Researcher: The surface this nanobody covers is a largely nonpolar stretch of strands, with a helix and loops beside it, on a DUF3168 domain-containing protein from a Nitrososphaeria archaeon.

The target is: MIELAQVVEDLLGELEGATGVSVRVGWRSEHDAYPLITLLMLDAGVEWASLDSRRFIYRLRFQIDIWHFSAEECDRLATRITARLAEWAYSRGYMGFRVESMRDVPSEEVYRKTVEVGFSLIG

The starting nanobody is: QVQLQESGGGLVQAGGSLRLSCVASGRISGRRLDVWFRQAPGKERKFVAAISDRKIGYAESVKGRFTISRDNAKNTVHLQMNSLKPEDTAVYYCHSIEFLRIAFYWGKGTQVTVSS

The two are predicted to dock like this:
């Protein structure tokens, strides 16, 4: 049995390890200091189950926002994050890792880059 | 902190019906995935049914007999179990994944026993 909480804890650690930037879950802080990385879960579902129901596959999708005073650092951090997570997903035996989108999002005082990733894992 | 509590289990004869409910003790607001699992003594936990905002899925062994549903206003997930068979005997657990907080909740389980 896979523990999704552990998967998410590992993901948070990979983000912090790849960037050296503080990582937070969700929209929990309006006044956080920058630079900052925030993590949201966009979707989770069961995409497949075996006939005997002992095995099934979760599909998880996440949004990662990079907040920084430098647009160039947002770009660099996004590259490090996507490379690190692809390697991590592969090493863990996760399936179908994809960077589903990457966008610059207007923000008043800092630059914000949004990265959406998804991967599947046996539950 | 949110805790899930299952109810509606019990002893029933084969062919009978039971309706399980899973109620959260705190708020789970926003988008989520709800899953029912079951575990027979000495066996691995098995997937039963899942419901999200966009789709519902069932284990093959329960298709056509079980129906999962969710009442968001009451923060409750249901599993209607019809045409019960002895092999449906298990402890049934509810599990919820709250997307916004990235939070994971488990119920303590409710026993379902189907006598032949």
């Amino acid at each position: 049995m896979i523990e999704l909480a552990q998967v998410v804890e590992d993901l948070l650690g990979e983000l912090e390890g790849a960037t050296g930037v503080s990582v937070r879950v969700g929209w929990r802080s309006e006044h956080d200091a920058y630079p900052l990385i925030t993590l949201l879960m966009l979707d989770a579902g069961v995409e497949w189950a075996s006939l005997d129901s002992r095995r099934f596959i979760y599909r998880l999708r996440f949004q990662i926002d990079i907040w920084h005073f430098s647009a160039e650092e947002c770009d660099r951090l996004a590259t490090r994050i996507t490379a690190r997570l692809a390697e991590w997903a592969y090493s863990r035996g996760y399936m179908g890792f994809r960077v589903e989108s990457m966008r610059d999002v207007p923000s008043e005082e800092v630059y914000r880059k949004t990265v959406e990733v998804g991967f599947s894992l046996i539950g | 902190q949110v805790q899930l509590q299952e109810s509606g289990g019990g002893l029933v004869q084969a062919g009978g019906s039971l309706r399980l409910s899973c109620v959260a003790s705190g708020r789970i607001s926003g988008r989520r995935l709800d899953v029912w699992f079951r575990q027979a003594p000495g066996k691995e936990r098995k997937f039963v049914a899942a419901i999200s905002d966009r789709k519902i899925g069932y284990a093959e062994s329960v298709k056509g007999r079980f129906t999962i549903s969710r009442d968001n206003a009451k923060n409750t997930v249901h599993l209607q179990m019809n045409s019960l068979k002895p092999e449906d005997t298990a402890v049934y657990y509810c599990h919820s994944i709250e997307f916004l907080r990235i939070a994971f909740y488990w119920g303590k389980g409710t026993q379902v026993t189907v006598s032949s």

Modeller: Structures and outcomes here are all computed predictions, and none is confirmed by experiment. Numbering is sequential along each chain, with no antibody scheme. The binder's CDR3 lies against target L4, V8 and L39 to A44, its L33 meets target A44, G45 and Y58, and its framework F37 and F47 cover target F56.

Researcher: What does the substitution S52Q do in the binder's CDR2?

Modeller: Predicted binding is much weaker. S52 only grazes target A44, and with glutamine the complex cannot be modelled reliably. There may be too little room for a longer side chain.

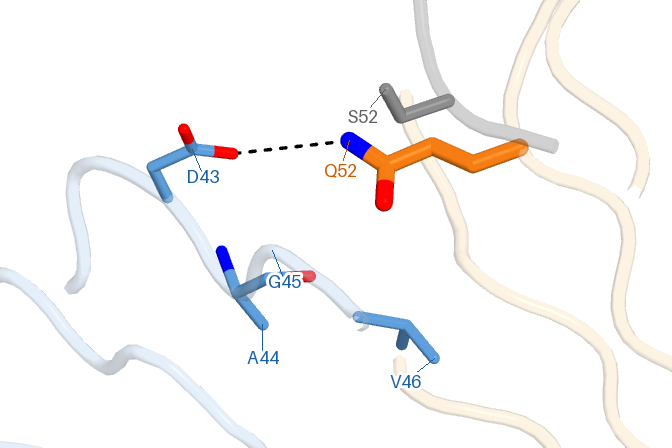
S52Q near target D43 to V46, with the old side chain gray, the new one orange and target residues blue. Throughout, dashed lines are the polar contacts of just the one model drawn; some don't hold up in repeat predictions, and the text doesn't count them.

Researcher: And I102Y, in CDR3?

Modeller: It ranks far lower. I102 nestles among target V8, V25, L39, L40, M41 and F62, all hydrophobic. The tyrosine candidate has no dependable placement, perhaps because a broad ring with a polar tip fits that pocket poorly.

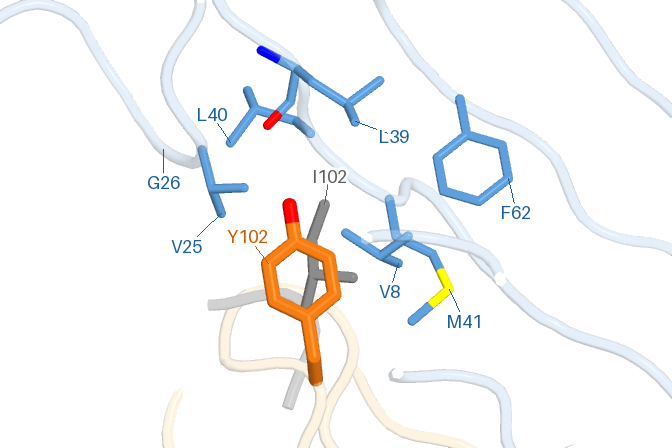
I102Y among target V8, V25, L39, L40, M41 and F62.

Researcher: What about its neighbour, with R101H?

Modeller: That is predicted to strengthen binding, and it becomes the running best. Arginine and histidine both just brush target V25. Elsewhere, binder F37 gains contact with target M1, and binder L100 with target L40, so the benefit may be indirect.

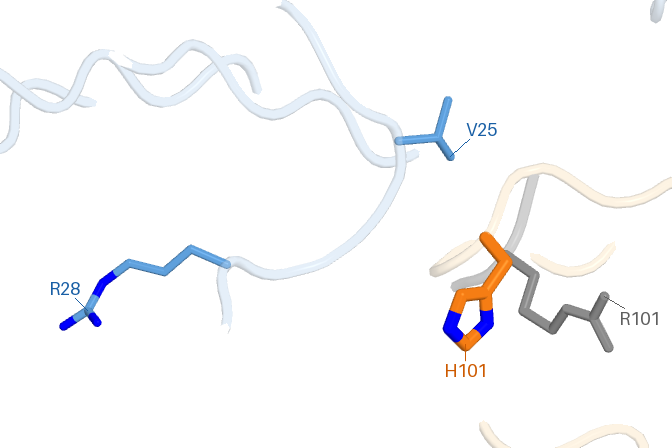
R101H beside target V25 and R28.

Researcher: How does L33I fare in CDR1?

Modeller: It is predicted to bind far more weakly. L33 rests against target A44, G45 and Y58, while isoleucine leaves the binding arrangement uncertain. The two are equally large and nonpolar, but isoleucine branches nearer the backbone, so shape probably matters here.

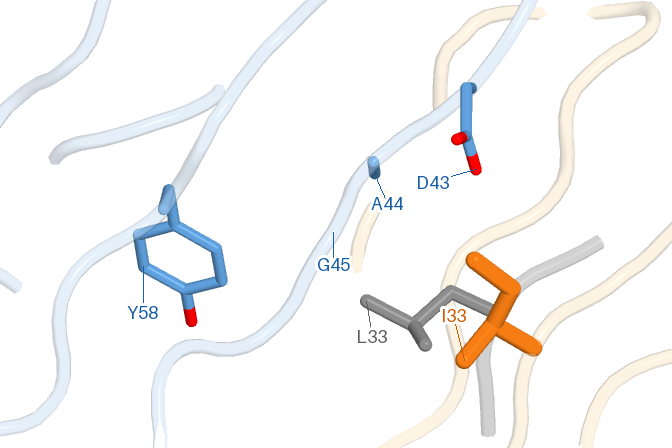
L33I beside target A44, G45 and Y58.

Researcher: And L33K at the same position?

Modeller: This candidate ranks far lower, with no trustworthy model of the complex. Lysine replaces leucine's forked, nonpolar end with a charged tip, which likely suits target A44, G45 and Y58 poorly.

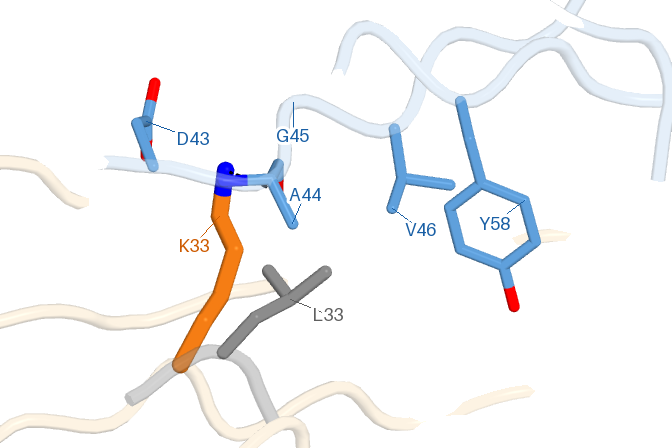
L33K near target A44, G45, V46 and Y58.

Researcher: What happens with R31P and L100R together?

Modeller: Predicted binding is much weaker. Binder R31 hydrogen-bonds to the backbone of target L42, and binder L100 touches target W27 and L40. Proline restricts the CDR1 backbone and arginine brings charge to a nonpolar contact, but the new complex is too uncertain to blame either.

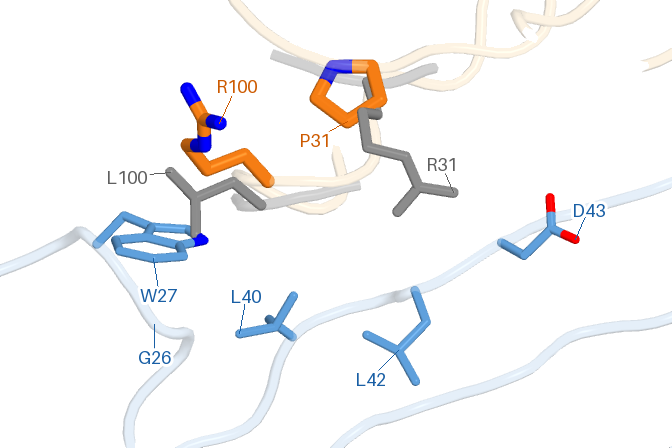
R31P and L100R near target W27, L40, L42 and D43.

Researcher: What about G57I in CDR2?

Modeller: It is predicted to bind more tightly, and joins R101H in the running best. Glycine makes no consistent contact, whereas isoleucine reaches target V46 and E47. Covering that surface seems to outweigh two losses: binder F99's backbone hydrogen bond with target M41, and binder L100's contact with target L40.

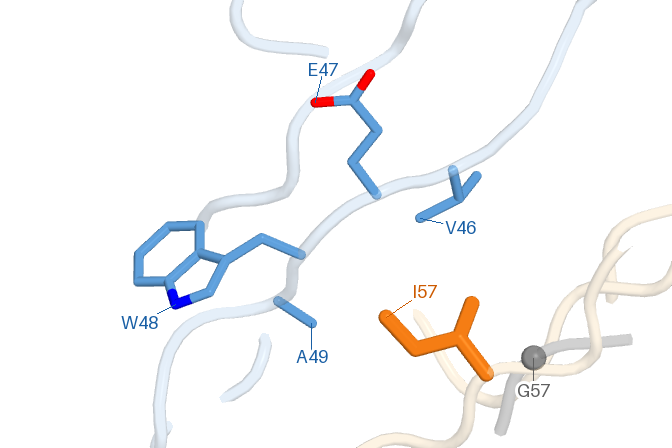
G57I beside target V46 to A49.

Researcher: How does L33I do with I57 in place?

Modeller: Again it ranks far lower. Leucine's fit against target A44, G45 and Y58 gives way to an unreliable complex, so the added contact at binder position 57 does not compensate.

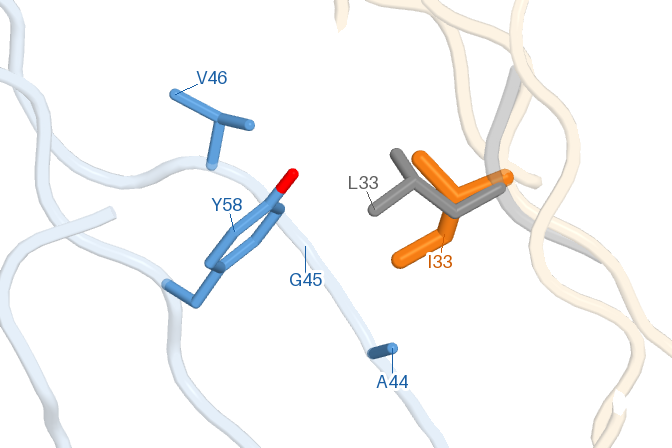
L33I near target A44, G45 and Y58, with the variant laid onto the earlier design's pose.

Researcher: And I57V?

Modeller: Predicted binding is about the same, so I57 stays. Valine keeps the contact with target V46 but gives up E47, and binder K46 stops touching target R54. Covering V46 may be the part that counts.

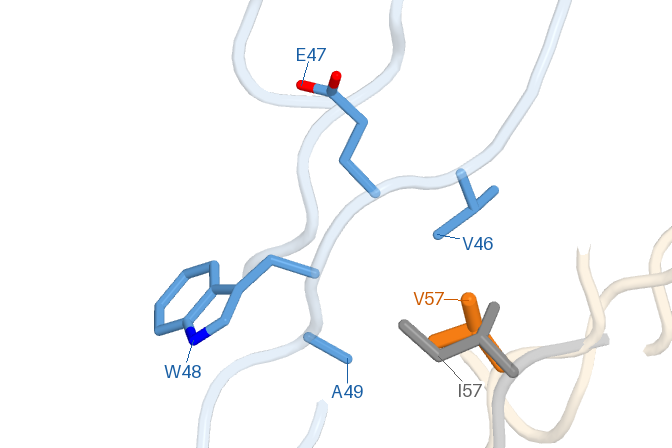
I57V beside target V46 to A49.

Researcher: What does R31H do?

Modeller: It ranks about level, and R31 is kept. Histidine loses the hydrogen bond to the backbone of target L42 and finds no lasting replacement, which suggests that this bond contributes little.

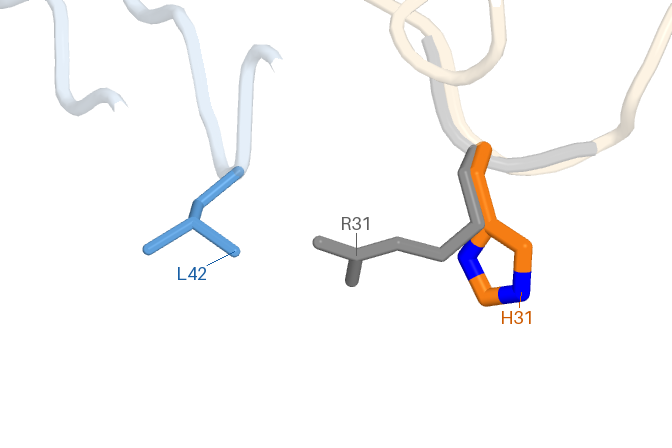
R31H near target L42.

Researcher: How about L33T combined with F99L?

Modeller: The pair is predicted to weaken binding. Threonine touches target A44 and hydrogen-bonds to its backbone, but lacks leucine's contacts with G45 and Y58. In CDR3, L99 keeps phenylalanine's contacts with target M41 and D43 but loses A44, while binder I97 shifts from target M41 to A44. Smaller side chains may cover the strand less well, though this candidate cannot separate their effects.

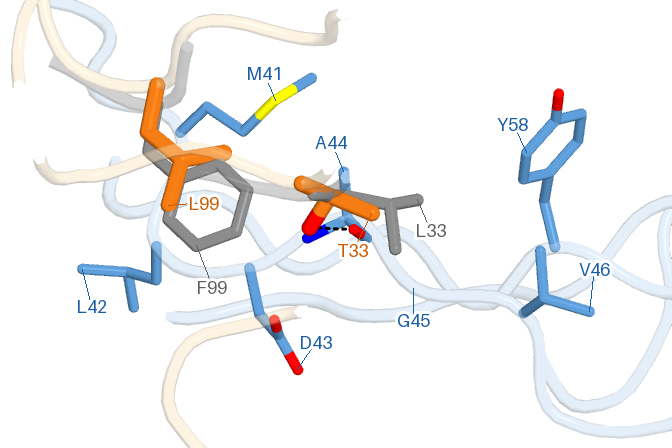
L33T and F99L along target M41 to V46 and Y58.

Researcher: And L33Q with K55V?

Modeller: That ranks far lower, and the binder cannot be placed with any certainty. Binder K55 only skims target V46 and E47, whereas L33 sits firmly against A44, G45 and Y58. Polar glutamine is the likelier cause, but it is not isolated.

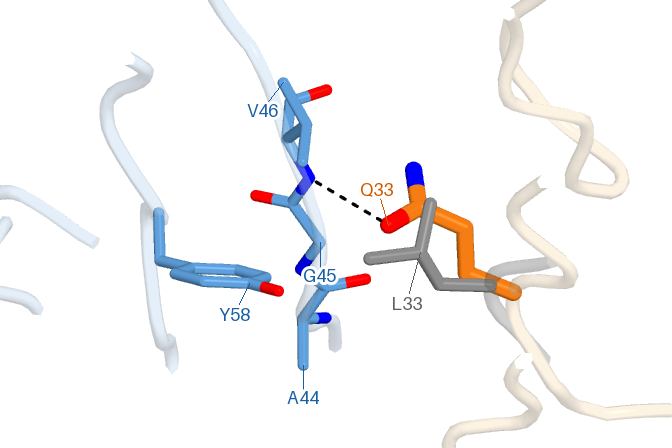
L33Q near target A44, G45, V46 and Y58.

Researcher: What about K55R together with F99L?

Modeller: Predicted binding is stronger, and both substitutions enter the running best. R55 skims target V46 and E47 as lysine does, and L99 retains phenylalanine's contacts with target M41, D43 and A44. Binder L100 gains a backbone-to-backbone hydrogen bond with target M41, and binder R54 no longer sits near the like charge of target R61, although binder K46 loses contact with target S53 and R54.

The new bond and reduced repulsion may explain the gain, but neither substitution can take sole credit. The result also hints that threonine was the problem in the L33T and F99L pair.

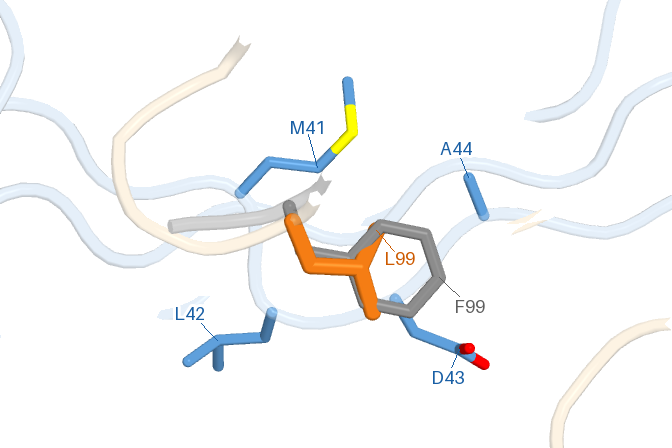
F99L against target M41 to A44.

Researcher: What does I57G do on this background?

Modeller: It is predicted to weaken binding greatly. Glycine gives up the contacts with target V46 and E47, and binder K46 moving away from the like-charged target R54 does not make up for it. This supports having a nonpolar side chain over V46.

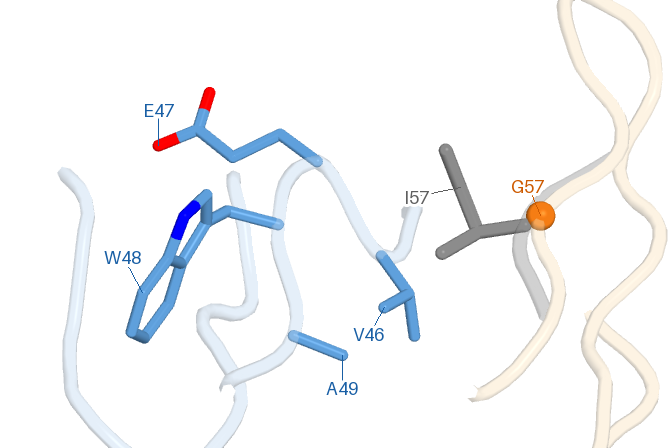
I57G beside target V46 to A49.

Researcher: And S52F?

Modeller: It ranks far lower. Serine lightly touches target A44 and G45, whereas phenylalanine presses against D43. The salt bridge to target D43 passes from binder R54 to R55, and binder K46 regains target S53 and R54. Meanwhile binder L99 loses target A44, and binder L100 its backbone bond with target M41. As with glutamine, extra bulk seems to disturb the fit.

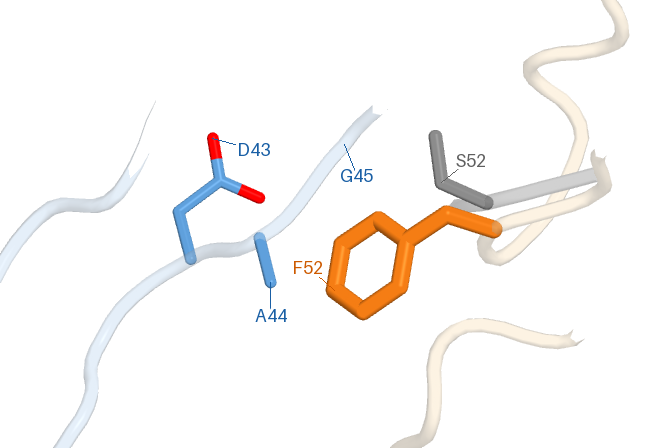
S52F beside target D43, A44 and G45.

Researcher: How does L33W fare?

Modeller: It is predicted to bind much more weakly. Tryptophan hydrogen-bonds to target D43 and still touches G45, but loses A44 and Y58. Binder L99 and F104 pick up target L42 and M41 respectively, while binder R31 loses its hydrogen bond and F47 loses target A49. The large ring appears to shift the interface without reproducing leucine's fit.

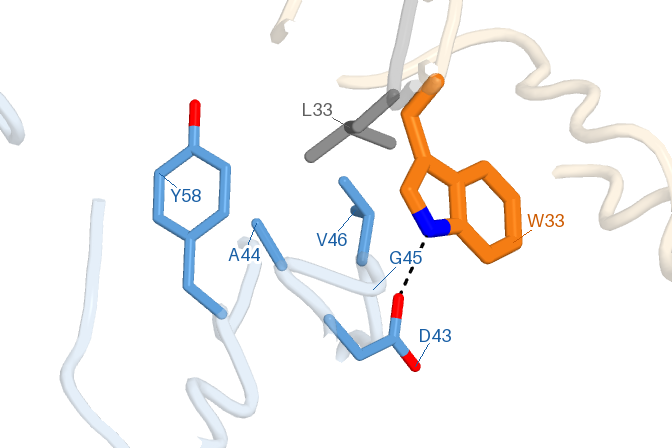
L33W near target D43, A44, G45 and Y58.

Researcher: What about A50Y in CDR2?

Modeller: Predicted binding is far weaker, and no credible complex emerges. Alanine's methyl group already touches target V46, so a tyrosine ring probably has nowhere to go.

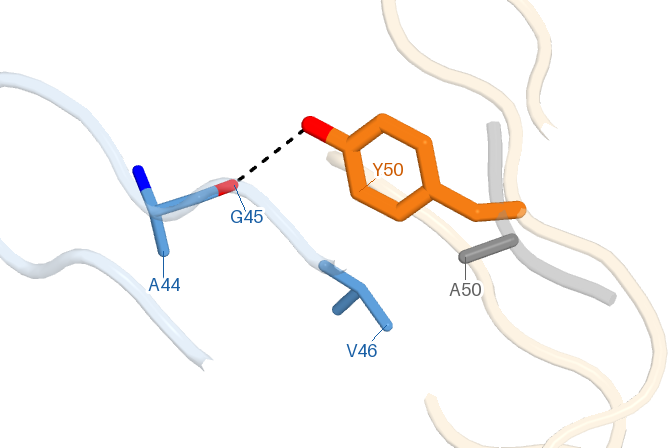
A50Y near target A44, G45 and V46.

Researcher: And A50M with the binder's R54I?

Modeller: This candidate ranks far lower, with its placement unresolved. Methionine may crowd target V46 where alanine fits, and isoleucine cannot form arginine's salt bridge with target D43. Either or both could be responsible.

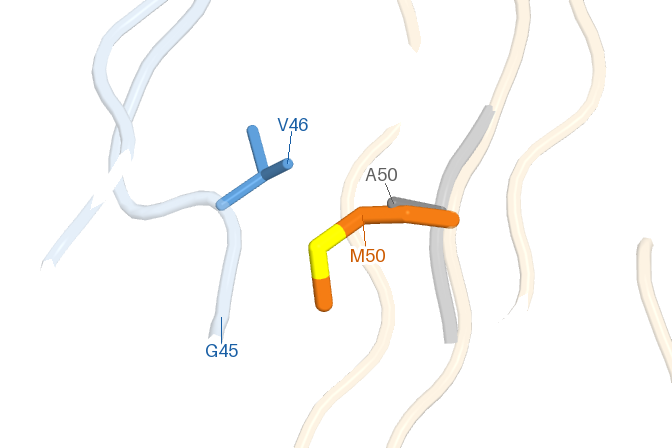
A50M near target G45 and V46, with the variant laid onto the earlier design's pose.

Researcher: Which design is best overall?

Modeller: The one carrying K55R, G57I, F99L and R101H. It ranks far higher than the start, and its interface is predicted with confidence.

Its sequence is: QVQLQESGGGLVQAGGSLRLSCVASGRISGRRLDVWFRQAPGKERKFVAAISDRRIIYAESVKGRFTISRDNAKNTVHLQMNSLKPEDTAVYYCHSIELLHIAFYWGKGTQVTVSS

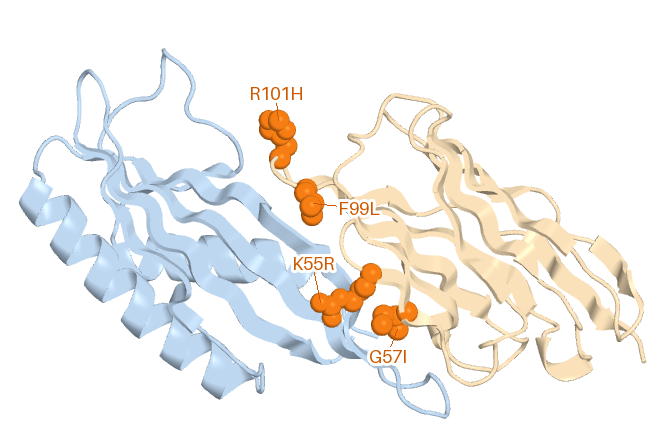
The whole final complex, with the target pale blue, the binder pale orange and side chains that differ from the start as orange spheres.

Researcher: So what does this target want from a binder?

Modeller: The predictions favor closely fitted nonpolar side chains. Binder position 33 prefers leucine against target A44, G45 and Y58, and position 102 prefers isoleucine to tyrosine among target V8, V25, L39 and M41. Position 57 wants isoleucine or valine over target V46, while positions 50 and 52 do best staying small. Histidine is favored at 101, as is R55 paired with L99, though the contacts explain these less clearly.

In the modelled complex, binder I97 and F104 cover the target's helix around L4, and F37 and F47 cover target F56. Binder R54 forms a salt bridge with target D43, and L100 a backbone bond with target M41, whereas R31's hydrogen bond looks dispensable. The predictions argue against bulk at 50, 52 and 102, glycine at 57, and replacing L33, even with a residue as similar as isoleucine.